# Mutating a minibinder against a MoaD/ThiS family protein

The target is a MoaD/ThiS family protein from a Dehalococcoidia bacterium.

Target sequence: MAARVYLPAQLARLYQLQPPLEVNGARVRDIIAELDRLYPGIKDRLTEGRSLRPYILVFVNREPADLDAQVPPDAEVRFVAAVAGGWRTKTFLNRSRRRE

Starting binder sequence: SELEEFIRLIEELYEMLKRLAREYGPVVERQGRNFELVRRSALMVIENPDPDAYEDFLDFYEILRDYIRENVGDKEFLRVLERFMELFKKLSQ

The two are predicted to dock like this:
Amino acid sequence: MAARVYLPAQLARLYQLQPPLEVNGARVRDIIAELDRLYPGIKDRLTEGRSLRPYILVFVNREPADLDAQVPPDAEVRFVAAVAGGWRTKTFLNRSRRRE
Amino acid sequence: SELEEFIRLIEELYEMLKRLAREYGPVVERQGRNFELVRRSALMVIENPDPDAYEDFLDFYEILRDYIRENVGDKEFLRVLERFMELFKKLSQ
């Protein structure tokens, strides 16, 4: 069974998506890869390289999770953005690279 | 004022989560780190209302409340968190 995926409200609005999205994936990283296949570019909004962006939280069945977390069948996978006011600007900017 | 109470409750909740993490282990510690990230921006949501950011922050607070209720049961933390959430909703409008 596909997972029920909730994007950060700030990101769902940007992509004009209405959660929950039904997305297949055995781990959180697989959920993100499938999301990116469906909505090109969305992976870069959630990740930086091989890690979640620092301000992106993920919960699997309401427990805190990381990219390696297992996603059981019919699980709820919820992404939350822990940033405000500058979400659209900050998601485009790599903070460490910006200073260089 | 209610804003001063909000700021004080943020600090109380963070300190309580750090203490609870020592007793309840890595998952509570992870929630404490998550709370710290949200804490840093919480005033920004109040000062510059943004419905999408408000929804994301409220989602986290509700997840935290439910997790602590089900897995920890600390009554003082839950009482303070409920008051904090009331203030967050009121001040964010």

Every structure and every effect on binding described here is a computed prediction, not a measurement.

## p.Asp52Ala

What happens when Asp52, in the binder's third helix, is shortened to alanine?

The mutation is expected to reduce affinity. Both side chains lie against target Ala9, Gln10 and Arg13, but only aspartate forms a salt bridge with Arg13. That charge pair probably matters, as a new bridge from binder Asp50 to target Arg88 fails to compensate. The starting sequence remains the working design.

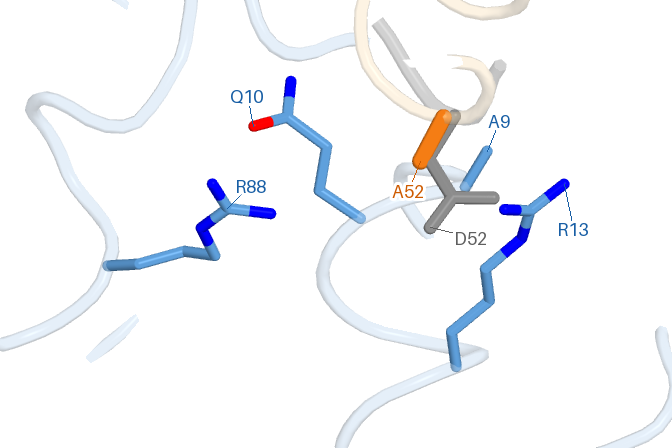
p.Asp52Ala beside target Ala9, Gln10, Arg13 and Arg88, with the old side chain gray, the new one orange and the target's residues blue. In every panel, a dashed line is a polar contact in that particular model; only those that persist from model to model count as bonds in the text.

## p.Ala53Ser

How does a hydroxyl on the neighboring binder residue, Ala53, affect the design?

The modelled interface deteriorates sharply. Serine still touches target Ala84, but binder Phe57 leaves target Ala82 and Val83, and binder Asp59 loses its salt bridge to target Arg78. A polar group may sit poorly beside this nonpolar loop, although other contacts with the loop do appear.

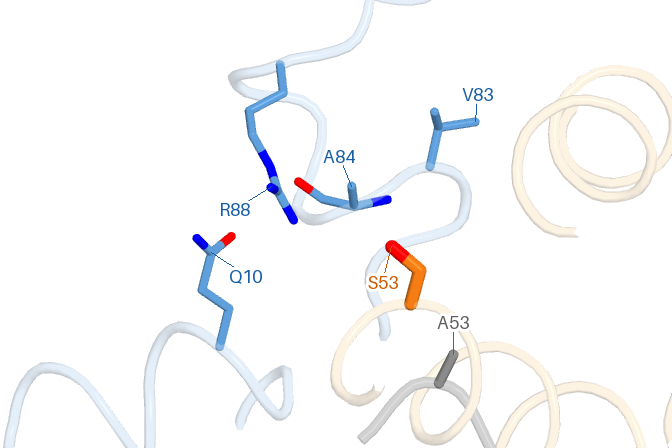
p.Ala53Ser with target Gln10, Val83, Ala84 and Arg88.

## p.Gln31Phe/p.Asn34Phe/p.Asp59Thr

What follows from two phenylalanines in the binder's second helix and a threonine in its third?

Together they are expected to enhance affinity, and this mutant becomes the working design. Phe31 and Phe34 inherit contacts with target Pro64 and Leu57, respectively, nonpolar partners that plausibly suit rings better than amides. Thr59 trades the salt bridge with target Arg78 for packing against target Val80. The binder also shifts its position, and no single mutation can be given the credit.

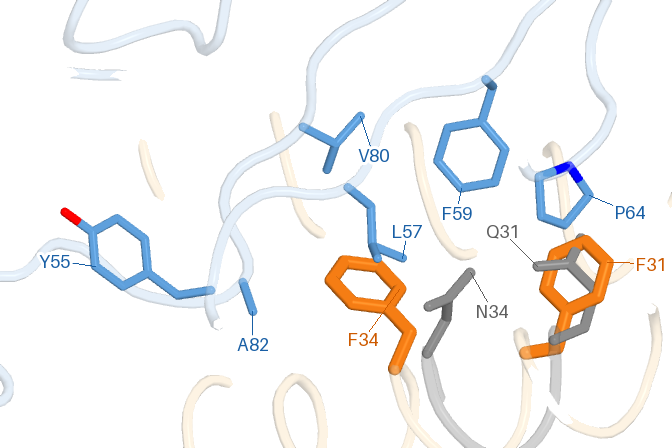
p.Gln31Phe/p.Asn34Phe near target Leu57, Phe59 and Pro64.

## p.Phe34Tyr/p.Asp52Leu/p.Phe60His

What if two binder rings become more polar while Asp52 becomes leucine?

The combination is predicted to be strongly deleterious. In the working design, Phe34 meets target Leu57, Phe60 meets target Leu57 and Phe59, and Asp52 pairs with target Arg13. The mutant cannot be placed reliably on the target, so its contacts are unknown. Lost charge and added polarity are both plausible causes.

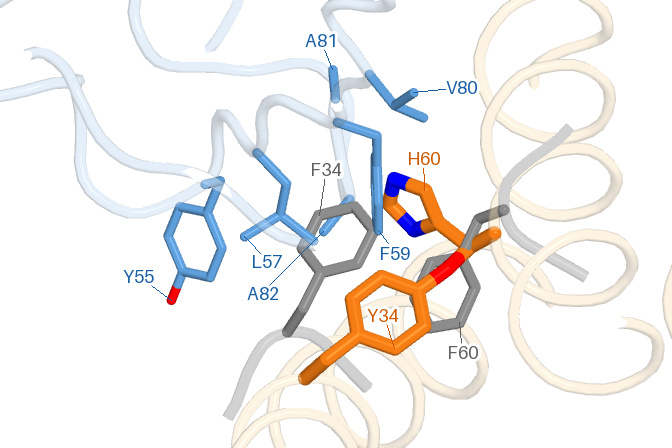
p.Phe34Tyr/p.Phe60His with target Leu57, Phe59 and Val80.

## p.Glu47Tyr/p.Thr59Met/p.Phe60Leu

How does the binder fare with tyrosine at 47, methionine at 59 and leucine at 60?

This set is expected to reduce affinity greatly. Tyr47 gives up a glancing contact with target Arg95, while Met59 reaches target Arg78 as well as Val80. Leu60 keeps target Phe59 but loses Leu57, and binder Asp56 loses a hydrogen bond to the backbone of target Ala81. Removing the ring at 60 is a likely cost, though this mutant does not isolate it.

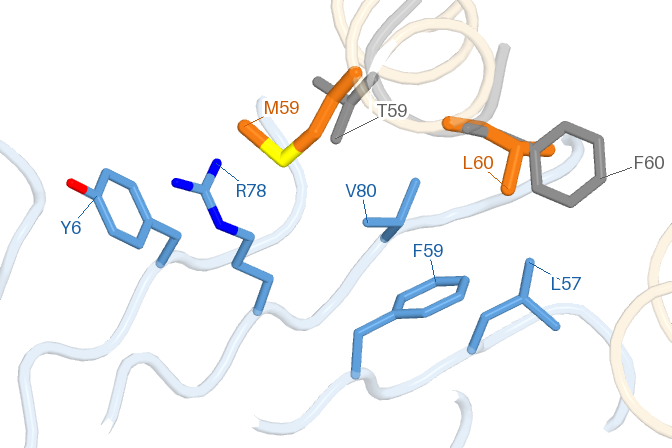
p.Thr59Met/p.Phe60Leu near target Leu57, Phe59, Arg78 and Val80.

## p.Ser41Val

What does valine do in place of Ser41, in the binder's second helix?

It is predicted to be harmful. Serine hydrogen-bonds to the backbone of target Ala82 and rests against target Val83. Valine preserves only the packing, and the binder moves. The missing hydroxyl is the likely reason: even a loop of nonpolar residues has backbone groups that need polar partners.

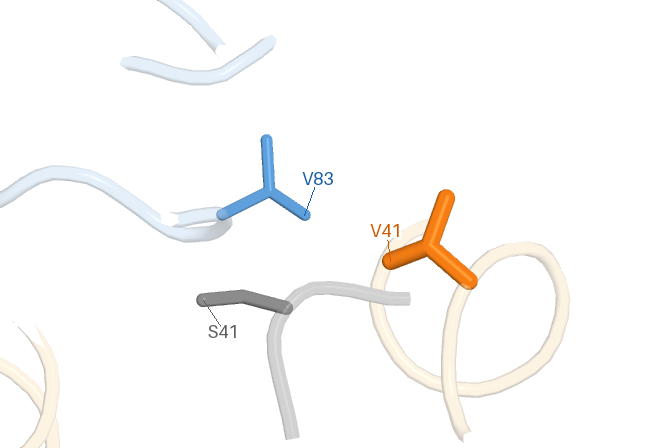
p.Ser41Val beside target Val83, with the earlier binder superimposed on the new pose.

## p.Phe31Met/p.Phe34Ile/p.Glu62Gln

What results when binder Phe31 and Phe34 become nonaromatic and Glu62 loses its charge?

Predicted affinity falls steeply. The rings had rested on target Pro64 and Leu57, whereas binder Glu62 only grazed target Arg62. No dependable pose emerges for the mutant. Hydrophobicity alone may be insufficient at 31 and 34, but the three effects cannot be separated.

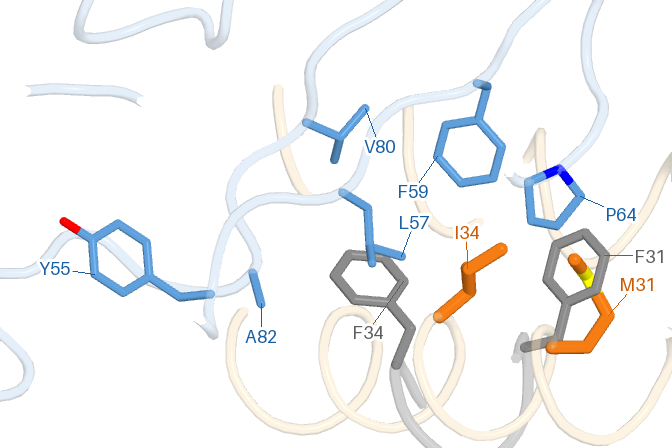
p.Phe31Met/p.Phe34Ile superimposed on the earlier design's pose, near target Leu57, Phe59 and Pro64.

## p.Asp56Val

How does the interface respond to valine at binder Asp56, in the third helix?

The modelled interface deteriorates. Aspartate hydrogen-bonds to the backbone of target Ala9 and Ala81, linking two stretches far apart in sequence. Valine still touches target Val80 and Ala81, but loses both bonds and the contact with target Pro8. This site appears to need a hydrogen-bond acceptor.

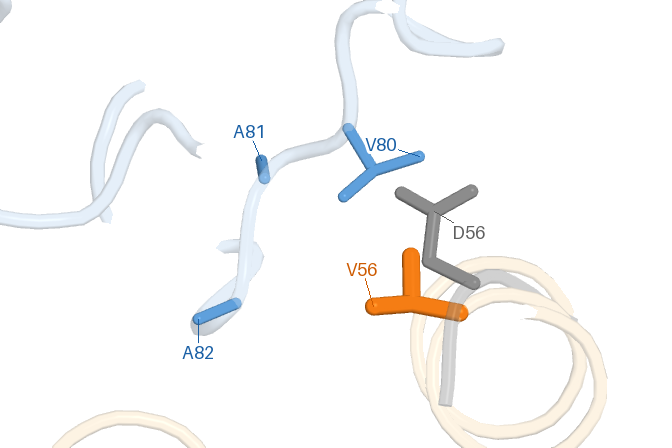
p.Asp56Val with target Val80, Ala81 and Ala82, the earlier binder overlaid on the new pose.

## p.Asn48Leu

What is the effect of leucine at Asn48, in a binder loop?

The mutation is predicted to be beneficial and joins the working design. Neither residue touches the target consistently, so direct contacts do not explain the gain. Elsewhere, binder Tyr67 now meets target Glu63, but that also happened in the unfavorable p.Asp56Val mutant.

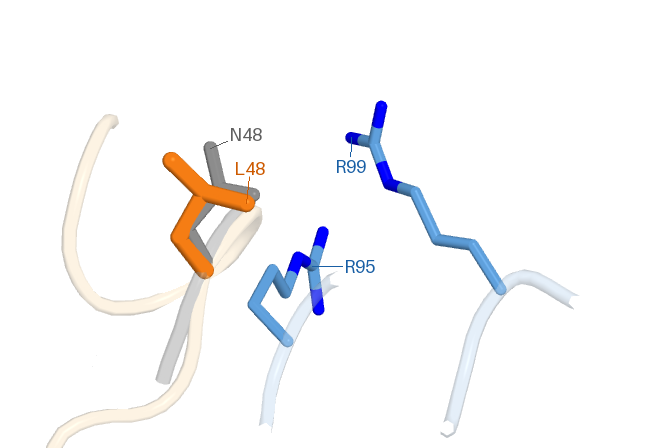
p.Asn48Leu with target Arg95 and Arg99, the earlier binder overlaid on the new pose.

## p.Phe60Tyr

What does adding a hydroxyl to binder Phe60 do?

It is expected to reduce affinity. Tyrosine retains the contacts with target Leu57 and Phe59, yet the binder shifts and its Ser41 loses the hydrogen bond to target Ala82. The hydroxyl may be hard to accommodate on this nonpolar patch.

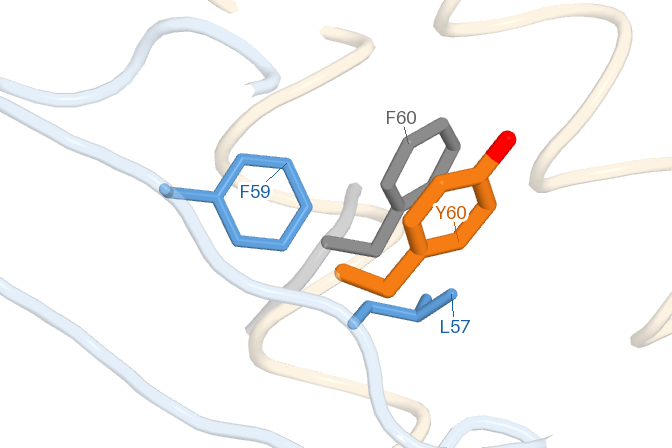
p.Phe60Tyr against target Leu57 and Phe59.

## p.Glu47His

How does histidine compare with Glu47 in the binder's second helix?

The exchange is predicted to be neutral. Neither side chain has a lasting contact with the target, which fits the lack of effect. The working design keeps glutamate.

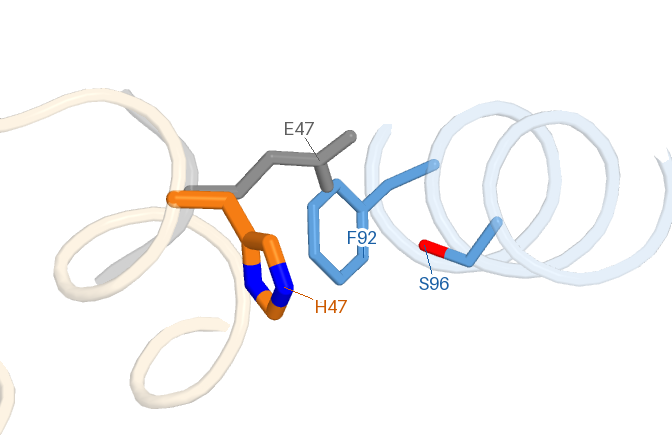
p.Glu47His with target Phe92 and Ser96, the earlier binder superimposed on the new pose.

## p.Phe60Leu

What happens when leucine replaces binder Phe60 with no accompanying mutation?

The change is predicted to be very harmful. Leucine touches target Leu57 and Phe59 and even adds Val80, but the binder settles differently, and its Phe34 comes away from target Phe59 and Pro64. Considered alongside tyrosine, this suggests that a plain aromatic ring at 60 helps seat the rest of the interface.

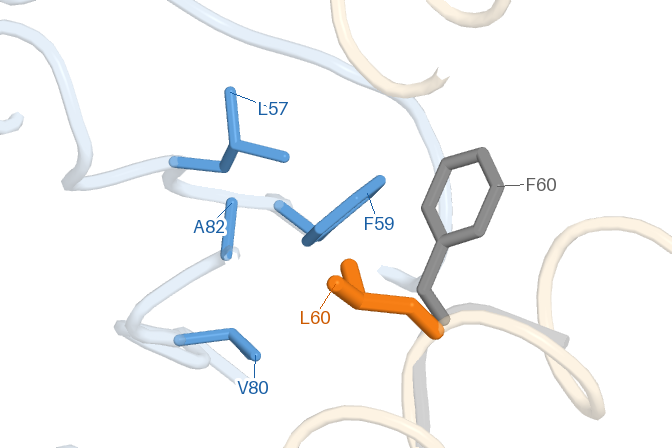
p.Phe60Leu among target Leu57, Phe59, Val80 and Ala82.

## p.Ser41His/p.Glu47Ile/p.Asp56Tyr

What comes of placing rings at binder positions 41 and 56, with isoleucine at 47?

The modelled interface deteriorates markedly. His41 lies against target Tyr55 and Ala82, Tyr56 spreads over target Leu57 and Val80 to Ala82, and Ile47 finds no regular partner. The hydrogen bonds to the backbone of target Ala9, Ala81 and Ala82 disappear. Bulk seems a poor substitute for them, in line with the valine mutants at 41 and 56.

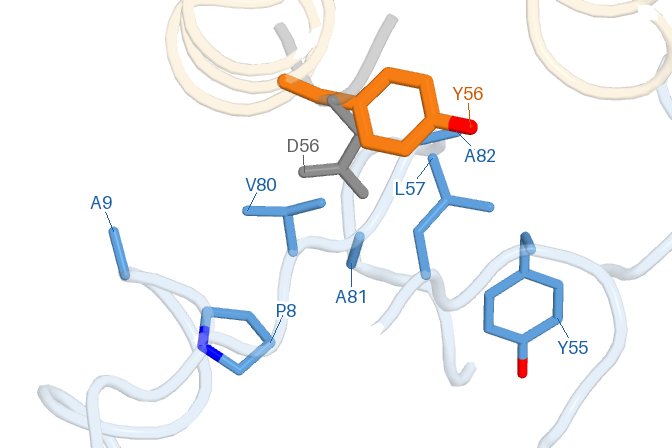
p.Asp56Tyr with target Pro8, Ala9, Leu57 and Val80 to Ala82.

## p.Tyr54Arg

What if Tyr54, in the binder's third helix, becomes arginine?

The modelled interface improves, and Arg54 enters the working design. Neither residue engages the target steadily, so the effect is probably indirect. Binder Met44 and Val45 gain contact with target Ala84, and binder Phe57 with target Ala82. These gains may outweigh the contacts lost between binder Leu37 and target Tyr55, and between binder Ser41 and target Val83.

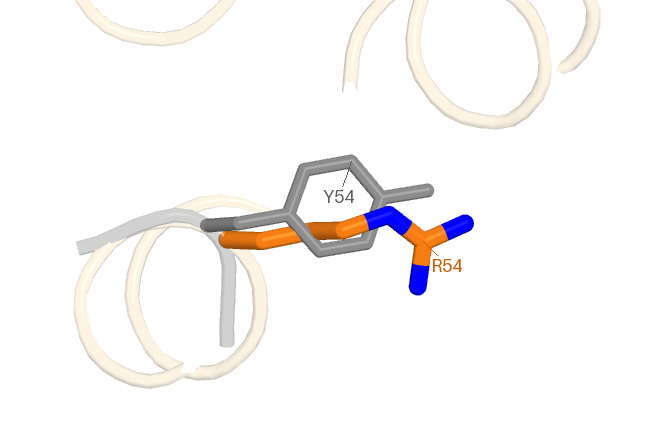
p.Tyr54Arg, with no target residue near enough to draw.

## p.Arg30Trp

How does tryptophan serve in place of Arg30, in the binder's second helix?

It is expected to reduce affinity substantially. Arginine rests on target Pro64, and tryptophan additionally reaches target Leu57 and Phe59. However, binder Phe34 loses target Phe59 and Pro64, and binder Ile63 loses target Arg62. The large ring appears to compete for surface that a neighbor already covers.

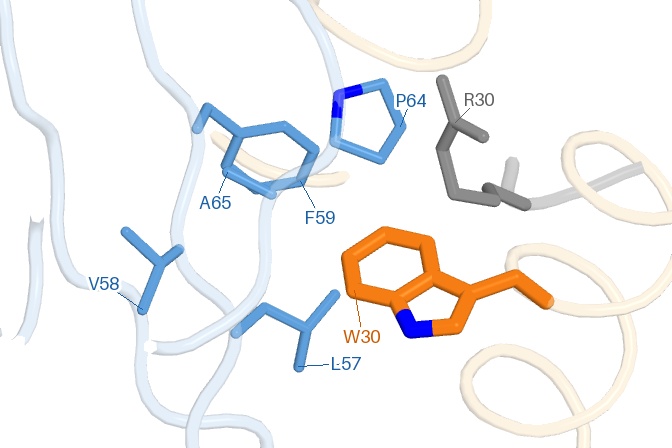
p.Arg30Trp near target Leu57, Phe59 and Pro64.

## p.Glu55Asp

What does shortening binder Glu55 to aspartate change?

The mutation is predicted to be harmless, with no clear gain. Glutamate in the third helix leans on target Ala9, whereas aspartate only brushes it, so that contact seems to contribute little. Glu55 stays in the working design.

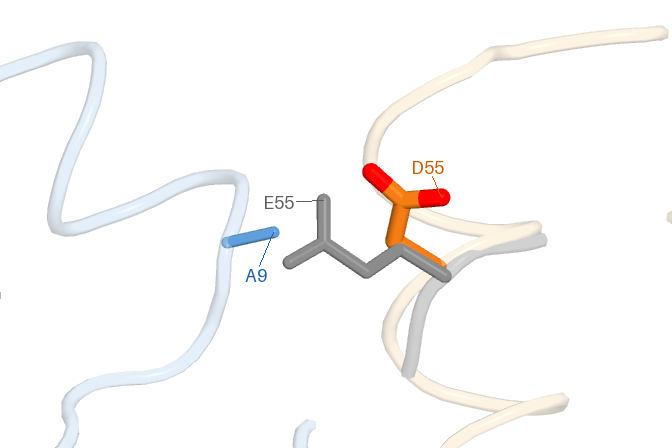
p.Glu55Asp beside target Ala9.

## p.Asp52Gln

How does glutamine, polar but uncharged, perform at binder position 52?

It is predicted to be deleterious. Glutamine touches target Ala9, Gln10 and Arg13 without aspartate's salt bridge, and binder Met44 and Val45 leave target Ala84. Since alanine was also unfavorable, the negative charge is probably what matters.

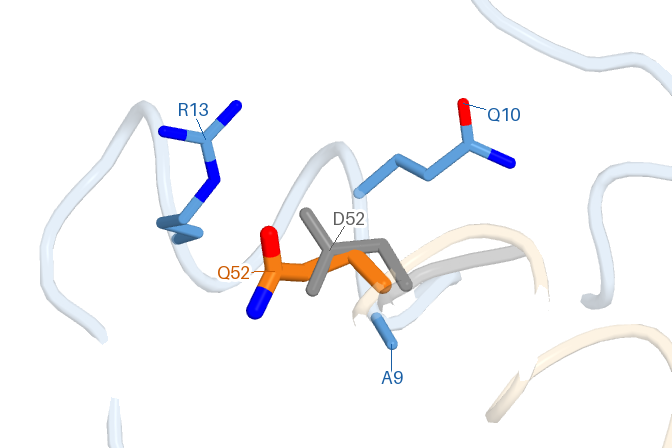
p.Asp52Gln with target Ala9, Gln10 and Arg13.

## p.Tyr67Met

What follows when methionine replaces Tyr67 in the binder's third helix?

A large drop in affinity is expected. Tyrosine lies against target Glu63, while methionine makes no persistent contact, and binder Phe57 also loses target Val83. The broad, rigid ring may support this end of the interface in a way that a flexible chain cannot.

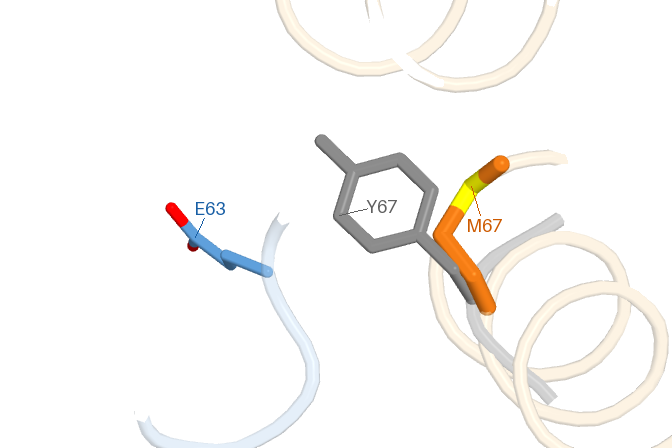
p.Tyr67Met beside target Glu63.

## p.Phe57Ala

What is the result of trimming binder Phe57 to alanine?

The mutation is predicted to be harmful. The ring extends from the third helix to target Ala82 and Val83, contacts that alanine fails to keep. Binder Met44 and Val45 also lose target Ala84, suggesting that these nonpolar residues hold the target loop together as a group.

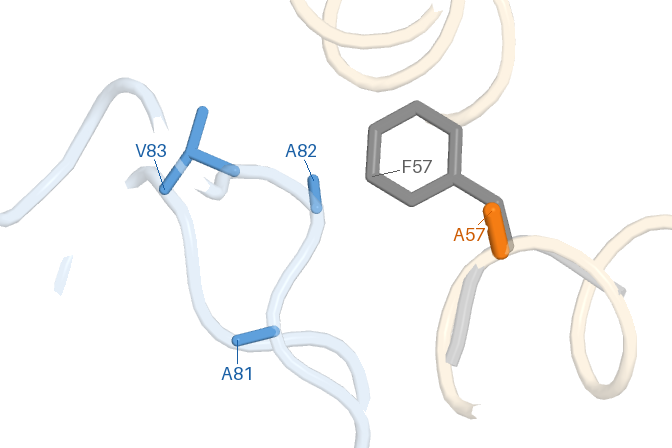
p.Phe57Ala near target Ala81, Ala82 and Val83.

## The final design and what this target wants

The best design overall carries p.Gln31Phe/p.Asn34Phe/p.Asn48Leu/p.Tyr54Arg/p.Asp59Thr. Its interface is modelled with confidence and is predicted to be much better than that of the starting binder.

Final sequence: SELEEFIRLIEELYEMLKRLAREYGPVVERFGRFFELVRRSALMVIELPDPDAREDFLTFYEILRDYIRENVGDKEFLRVLERFMELFKKLSQ

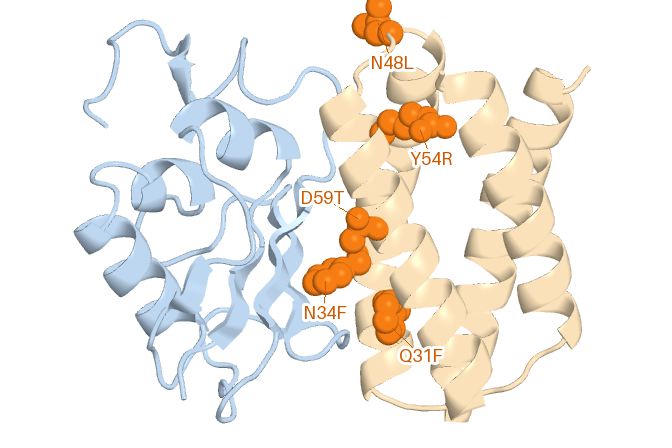
The whole final complex, with the target pale blue, the binder pale orange and side chains that differ from the start as orange spheres.

The predictions favor aromatic cover for target Leu57, Phe59 and Pro64, supplied by binder Phe31, Phe34 and Phe60. The evidence is clearest at 60, since 31 and 34 change only in combinations. Binder Phe57, Met44 and Val45 provide nonpolar packing along target Ala82 to Ala84, and binder Tyr67 offers a ring to target Glu63.

The favored polar groups are specific: a negative charge at binder 52 for target Arg13, aspartate at binder 56 for the backbone of target Ala9 and Ala81, and a small hydroxyl side chain at binder 41 for the backbone of target Ala82. Binder Leu48 and Arg54 are predicted to help without steady contacts of their own, while histidine at 47 and aspartate at 55 are tolerated.

The predictions argue against trading those polar bonds for packing, adding a hydroxyl at binder 53 or 60, removing the rings at binder 57, 60 or 67, and crowding binder Phe34 with tryptophan at 30.